Tuning a minibinder against a Flavobacteriales DUF1801 protein

The target was a DUF1801 domain-containing protein from a Flavobacteriales bacterium: MVINNKSSVNRISKKIAFEFVLEALISLDPIVKPMFGCHAIYVEEKIIFMLRNRESEPYDNGVWLATSPQYHTSLERELPSMRSIKLFGGGKTKWQNIPMEADDFEESVFKACEMVLNRDI

The starting design was a 74-residue minibinder: MTEAQKEMVRALLKFYVNELKEGPEPGMTLAEKRAQMRAFSREILREKGFTEEEIDEMMEVLDRLMIEAEAALQ

Backbone model:
Amino acid sequence: MVINNKSSVNRISKKIAFEFVLEALISLDPIVKPMFGCHAIYVEEKIIFMLRNRESEPYDNGVWLATSPQYHTSLERELPSMRSIKLFGGGKTKWQNIPMEADDFEESVFKACEMVLNRDI
Amino acid sequence: MTEAQKEMVRALLKFYVNELKEGPEPGMTLAEKRAQMRAFSREILREKGFTEEEIDEMMEVLDRLMIEAEAALQ
């Protein structure tokens, strides 16, 4: 039985934004937890990403990376569309966003996943 | 508190209030959500360069405001 082919149910469901990220990280056995209306991705009990696609503050929609300071230079080089989030008063924190609206969004997210697999983030 | 401290508390509160307006995640109480927000907020404030003493003062204010916002939105 198709449980529901009505589009209205799926339009209001809280499905995981950018679910392809989980497939890219599958070898690390990622854990997904709800956080702030988004989905936080954990590997080895450390948060590494936040998957955000909300109506409020759409500038900050995308894949947020929980970056380490020693990797900021290489991350900026490899992920040219990565930017600091505007939430929380703006400014630089470990949270750096690959914006959903970037022309290279999917390519950049796959590269970020690859960097996580190599422990370069 | 300094004006920079007040501005940060307001920004964090605004984020929390927006989260409350969309409702809690299934299986998470308001107390759990507030605890998650407290931990996240302290981390952000450390990265912004506030001292632990400054953060403690700011978190006292933020915690009260979060509780008030929860009550106002119920």

The site centred on two exposed phenylalanines of the target, Phe36 and Phe88, each in a loop. Around them lay the target's Trp95, the positive side chains of Arg54 and Lys94, and the negative Glu57. The binder covered this patch with its first two helices and the loop between them. Nothing here was measured, and every structure and outcome came from computation. Each candidate was built on the incumbent, the best design up to that point, and compared with it.

K14A+E22K rendered the binder less potent in the prediction. Glu22, on the binder's first helix, had formed a salt bridge with the target's Arg54. Lysine paired with the target's Glu57 instead, and the pose shifted. The binder's Lys14 had only grazed Glu57, so the charge reversal was the likelier cause, though the two mutations were not separated.

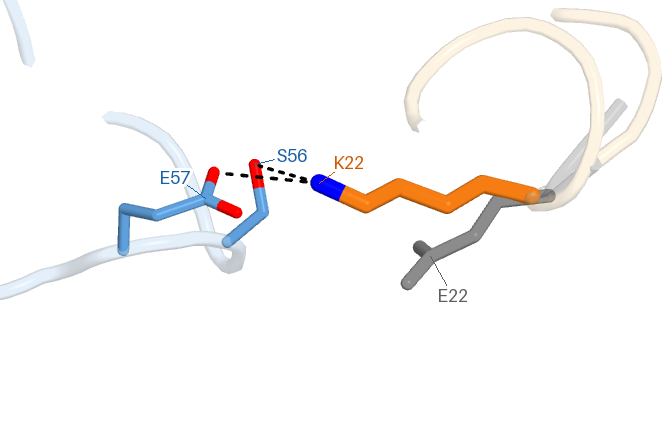
E22K near the target's Ser56 and Glu57, with the old binder laid onto the new pose, the old side chain gray, the new one orange and target residues blue. Here and below, any dashes link polar atoms that lie close in one sampled model; the text follows the consensus of the predictions, so the two can differ.

Predicted affinity after E43K stood below the incumbent's. Glu43, on the binder's second helix, had made a salt bridge with the target's Lys94, whereas lysine found no lasting partner. The binder's Phe40 also came off the target's Trp95. A positive charge was probably ill suited to facing another.

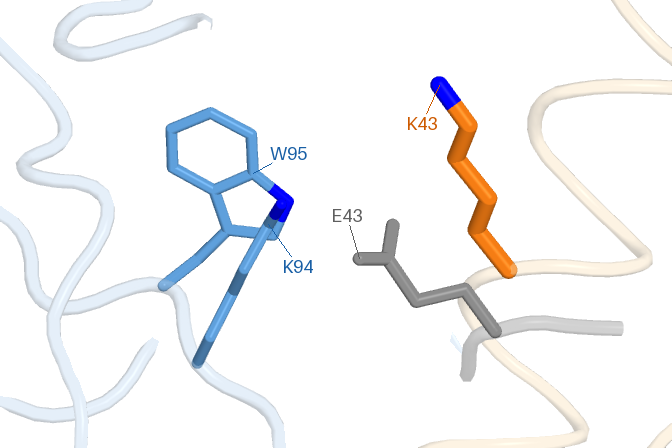
E43K with the target's Lys94 and Trp95.

Under A11M+F40Y, the modelled interaction was disfavoured. The binder's Ala11 had rested on the target's Phe88, and its Phe40 against the target's Phe36, Phe88 and Trp95. A hydroxyl can be costly in such oily surroundings, but the candidate could not be placed reliably, so no new contacts could explain the result. The starting design remained the incumbent.

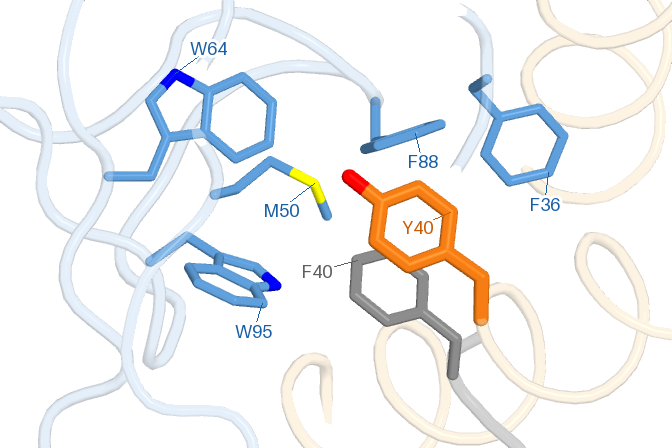
F40Y among the target's Phe36, Trp64, Phe88 and Trp95.

A11Y+M28K was likely an improvement, according to the model. Where alanine on the first helix had reached only the target's Phe88, tyrosine lay along Leu87, Phe88 and Gly89. In the binder's loop, Met28 had skimmed the target's Pro34, and lysine made no consistent contact. The ring's wider coverage was a plausible explanation, but neither mutation was tried alone. Both were carried forward.

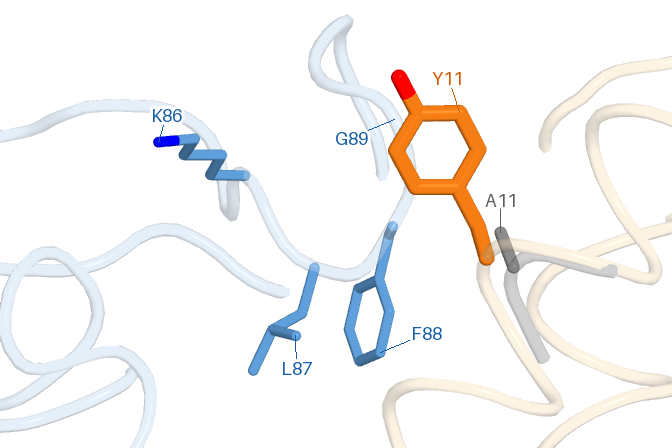
A11Y beside the target's Leu87, Phe88 and Gly89.

With E22H+E47Y, the predicted interaction suffered badly. In the incumbent, the binder's Glu22 paired with the target's Arg54 and hydrogen-bonded to Glu55 and Ser56, while histidine merely brushed Glu55. On the second helix, Glu47 had hydrogen-bonded to the backbone of the target's Lys94. Tyrosine gave up that bond and leaned on the target's Ala66, Lys94 and Trp95 in a shifted pose. The new packing apparently could not replace the polar contacts.

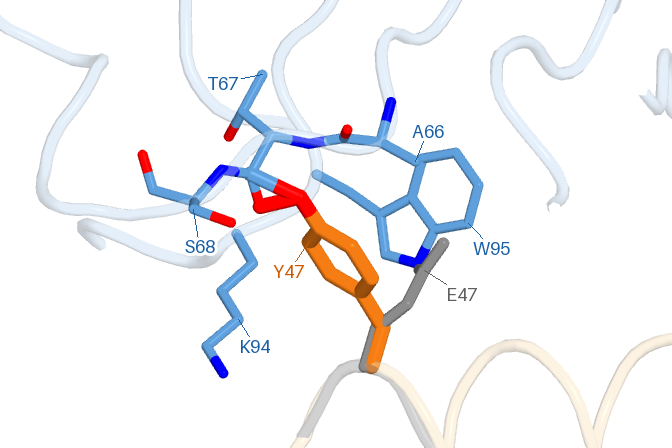
E47Y with the target's Ala66, Lys94 and Trp95, the old binder laid onto the new pose.

Against the incumbent, E22R was predicted to leave a much poorer binder. Arginine lost the glutamate's hydrogen bonds and put a positive charge beside the target's Arg54, even though the binder's Glu19 picked up a salt bridge there. Together with the lysine and histidine results, this single mutation suggested that the spot wanted a negative side chain able to accept hydrogen bonds.

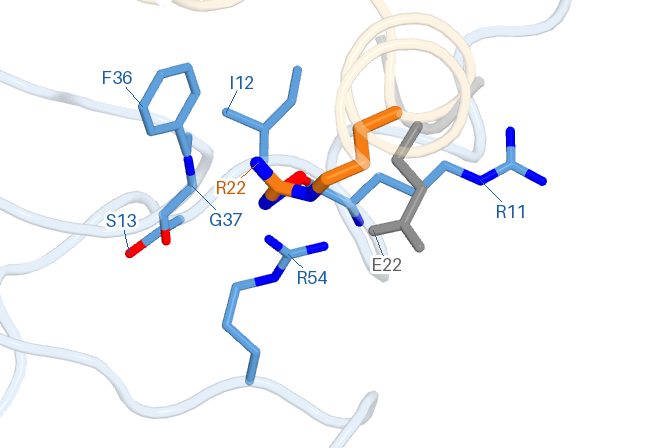
E22R near the target's Arg54, the old binder laid onto the new pose.

F15Y+E25A made the binder far less potent in the model. Phe15, on the first helix, had nestled among the target's Phe36, Trp64, Leu87 and Phe88, and tyrosine kept all but Trp64. In the binder's loop, alanine lost the contact Glu25 had made with the target's Pro34. These modest changes did not clearly explain so large a drop, although burying a hydroxyl may have contributed.

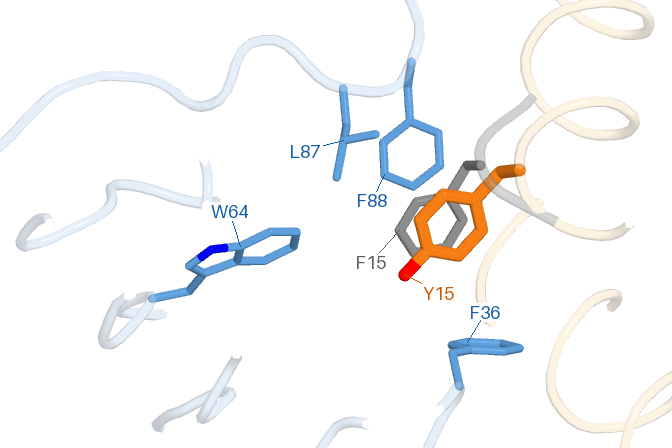
F15Y among the target's Phe36, Trp64, Leu87 and Phe88.

Computed affinity after K28Q+E47L fell well below the incumbent's. Neither lysine nor glutamine at binder position 28 held on to the target. Leucine at 47 settled against the target's Ala66, Lys94 and Trp95 and still had a backbone hydrogen bond with Lys94, but the pose moved and the binder's Glu43 lost its salt bridge. As with tyrosine, a greasier residue at 47 may have drawn the helix out of position.

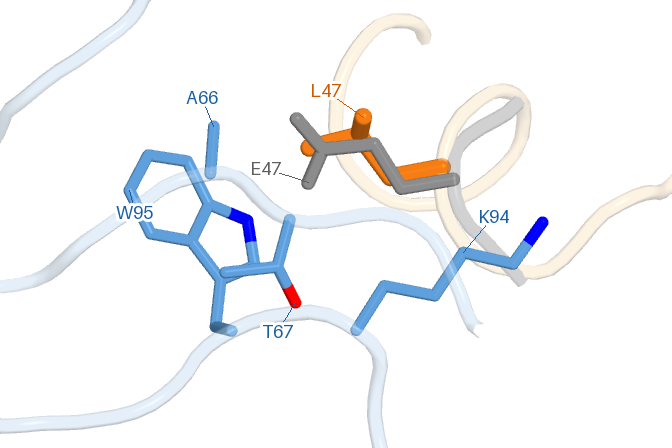
E47L with the target's Ala66, Lys94 and Trp95, the old binder laid onto the new pose.

Under F15R+F40Y, binding was expected to be strongly disfavoured. Arginine at binder position 15 abandoned the hydrophobic patch and paired with the target's Glu57, close to the like charges of Arg52 and Arg54. Tyrosine at 40 kept the target's Phe36 and Phe88 but traded Trp95 for Met35 and Met50 as the pose shifted. A salt bridge seemed a poor exchange for a well-packed ring.

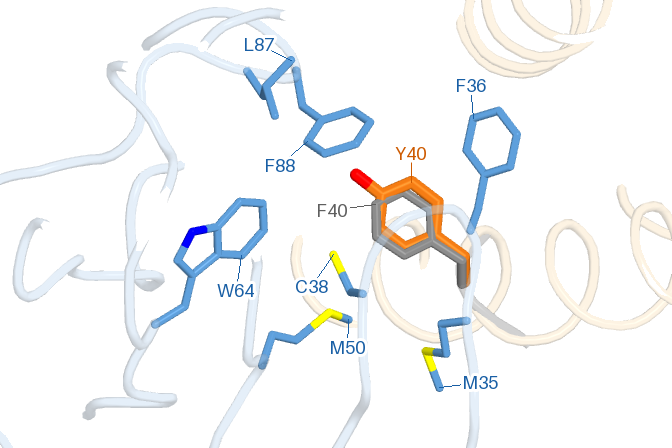
F40Y with the target's Met35, Phe36, Met50 and Phe88, the old binder laid onto the new pose.

Q36H+E43R was likely a major setback, going by the prediction. The binder's Gln36, on the second helix, had lain against the target's Met35 and Phe36, and its Glu43 had paired with Lys94. No dependable pose emerged, so the cause stayed uncertain, though arginine repeated the charge reversal of E43K.

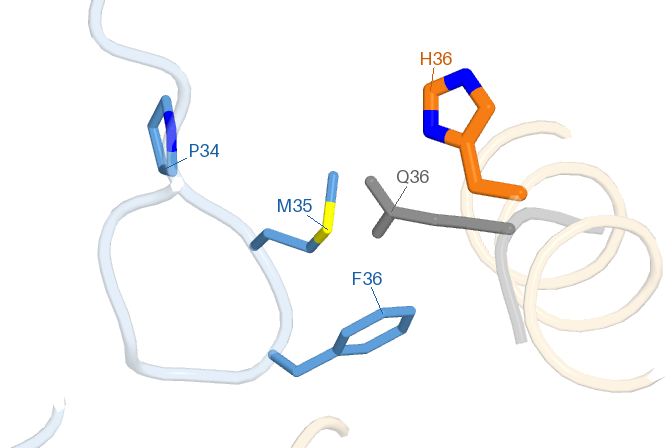
Q36H beside the target's Pro34, Met35 and Phe36.

With E25F, the modelled interaction suffered. Glutamate in the binder's loop had touched the target's Pro34, while phenylalanine also reached the target's Lys14, Gly37, Cys38 and His39. Meanwhile the binder's Phe15 slipped off the target's Trp64. Touching more residues did not help, perhaps because a ring cannot hydrogen-bond to exposed backbone as a carboxylate can.

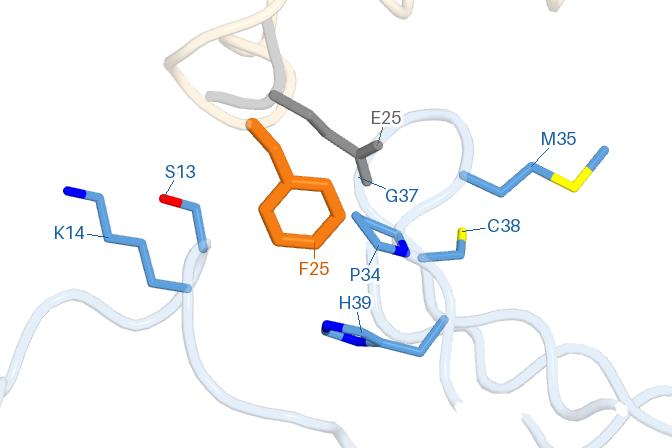
E25F with the target's Lys14, Pro34, Gly37, Cys38 and His39.

M8W+N18H was predicted to leave a far poorer binder than the incumbent. On the first helix, Met8 had leaned on the target's Phe88 and Asn18 on its Ser56. Both replacements were bulkier and might have crowded the interface, but without a trustworthy pose that remained a guess.

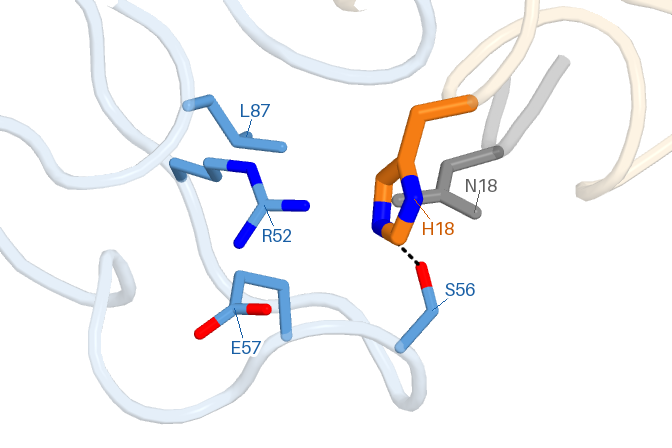
N18H near the target's Arg52, Ser56, Glu57 and Leu87.

E19Y rendered the binder more potent in the prediction. Glu19, on the first helix, had sat against the target's Phe36 and made a backbone hydrogen bond with Arg54. Tyrosine kept both contacts and extended over the target's Gly37, while the binder's Phe40 gained contact with the target's Met50. A flat ring probably suited Phe36 and the open surface of a glycine better than a charge did. This candidate became the incumbent.

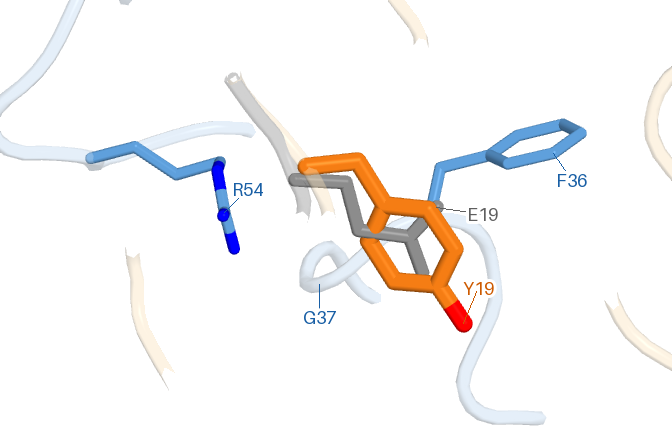
E19Y with the target's Phe36, Gly37 and Arg54.

Expected affinity after F15V stood below the new incumbent's. The binder's Phe15 had spanned the target's Phe36, Leu87 and Phe88, but valine reached only Phe88. The binder's Asn18 and Tyr19 also lost their backbone hydrogen bonds with the target's Arg54. Being hydrophobic was apparently not enough here without the reach to link both target loops.

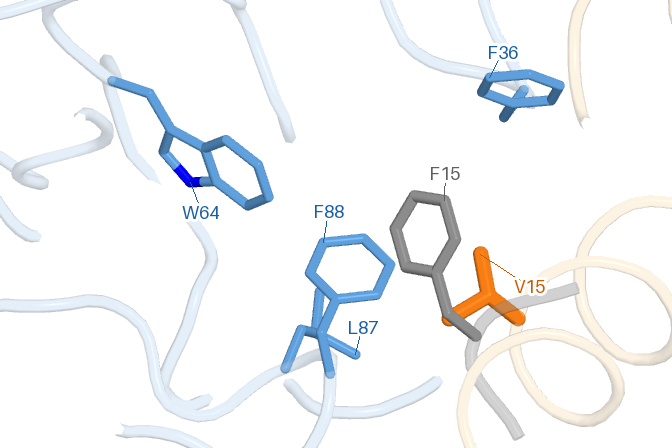
F15V among the target's Phe36, Leu87 and Phe88.

Under F15Q+Y19V, the computed interaction was heavily disfavoured. The pair removed the binder's rings at 15 and 19, both of which had lain against the target's Phe36. The model could not dock the candidate with confidence, but the outcome agreed with the earlier signs that aromatic side chains suited both positions.

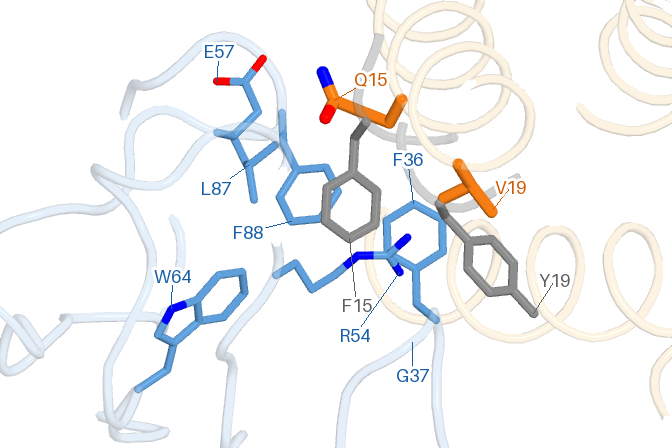
F15Q+Y19V with the target's Phe36, Gly37, Arg54, Leu87 and Phe88.

M8S+K48I was likely a setback in the model's estimate. Serine at binder position 8 lost methionine's contact with the target's Phe88. Lys48, on the second helix, had hydrogen-bonded to the backbone of the target's Phe88 and Gly90, which an isoleucine side chain cannot do, and the replacement only grazed that loop. Either loss could have been responsible.

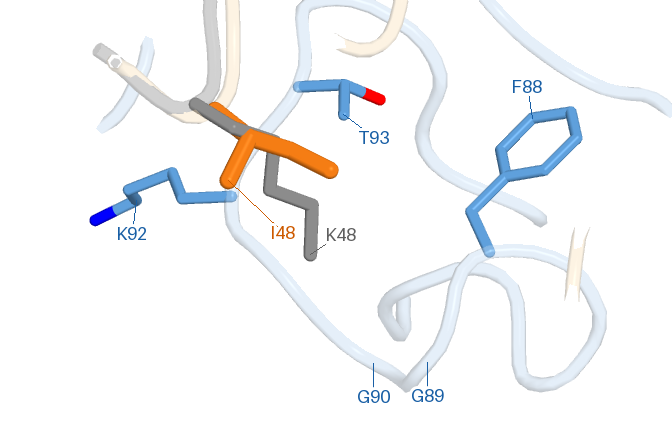
K48I beside the target's Phe88, Gly90, Lys92 and Thr93.

With N18D+Q36E, the predicted interaction benefited. Aspartate at binder position 18 stayed on the target's Ser56, but lost a backbone hydrogen bond with Arg54 and sat near the like charge of Glu57. Glutamate at 36 touched the target's Phe36, as glutamine had. Elsewhere the binder's Leu12, Ile44 and Lys48 gained packing on the target's Phe88 loop. The mutated residues' own contacts did not explain the gain, though extra negative charge may have suited a lysine-rich target. Both mutations were kept.

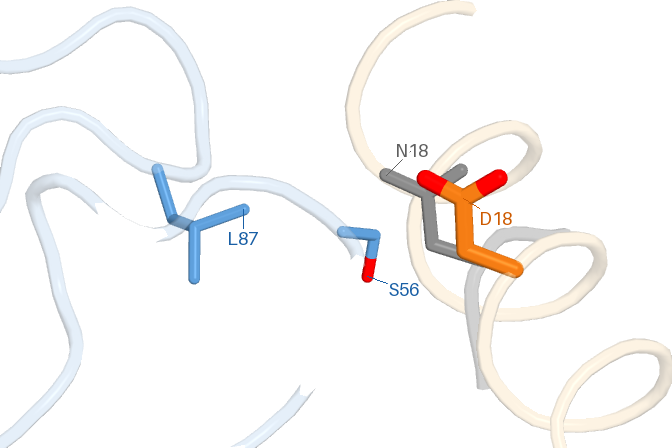
N18D with the target's Ser56 and Leu87.

E25D was predicted to leave binding about unchanged. By now the binder's Glu25 hydrogen-bonded to the backbone of the target's Met35, Phe36 and Gly37. Aspartate preserved those bonds and the contact with Pro34, suggesting that the carboxylate mattered more than its reach. The incumbent stayed, with glutamate.

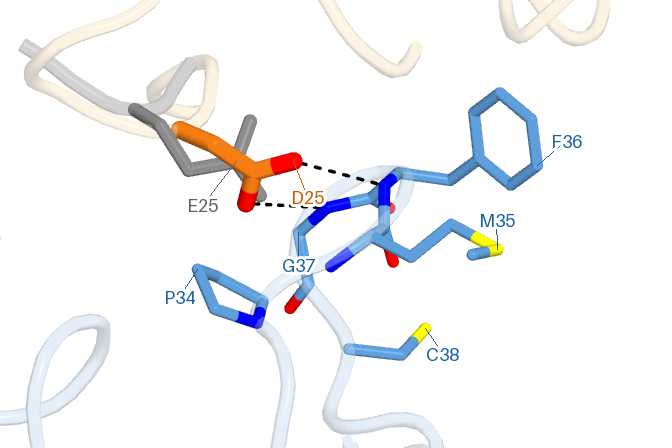
E25D along the target's Pro34, Met35, Phe36 and Gly37.

The best design overall carried A11Y+N18D+E19Y+M28K+Q36E. It was predicted to bind far better than the start, and its interface was modelled with confidence.

Its sequence was: MTEAQKEMVRYLLKFYVDYLKEGPEPGKTLAEKRAEMRAFSREILREKGFTEEEIDEMMEVLDRLMIEAEAALQ

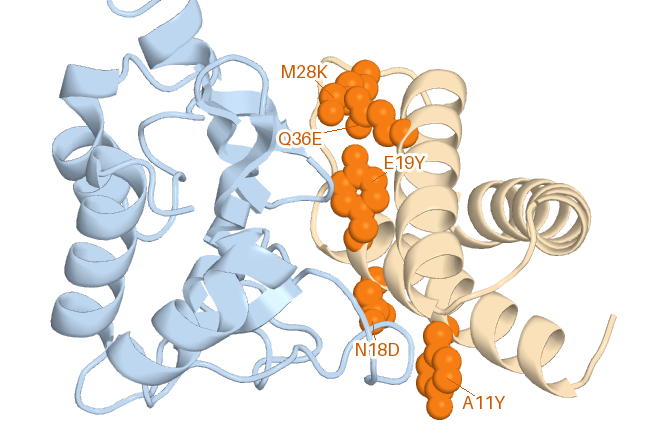
The final complex, with the target pale blue, the binder pale orange and the side chains that differ from the start as orange spheres.

The predictions favoured a binder that enclosed the target's Phe36 and Phe88 in large hydrophobic side chains. The binder's Phe15 and Phe40 each touched both rings. Its Tyr19 covered the target's Phe36 and Gly37, while its Tyr11, helped by Met8, Leu12 and Ile44, covered the Phe88 loop. Among these, only the preferences at 15 and 19 were tested by single mutations.

Around that core, the predictions favoured polar partners. Glutamate at binder position 22 served the target's Arg54, Glu55 and Ser56, and either acid at 25 served the backbone from Met35 to Gly37. The binder's Glu47 and Lys48 held the backbone of the target's Lys94 and of the Phe88 loop, respectively. Acids at binder positions 18 and 36 were favoured as a pair, for unclear reasons.

The changes to avoid, by the same predictions, were positive charge at binder positions 22 and 43, a smaller or more polar residue at 15, and a bulky ring at 25. Tyrosine at 40 and hydrophobic replacements at 47 or 48 also fared poorly, though always alongside another mutation.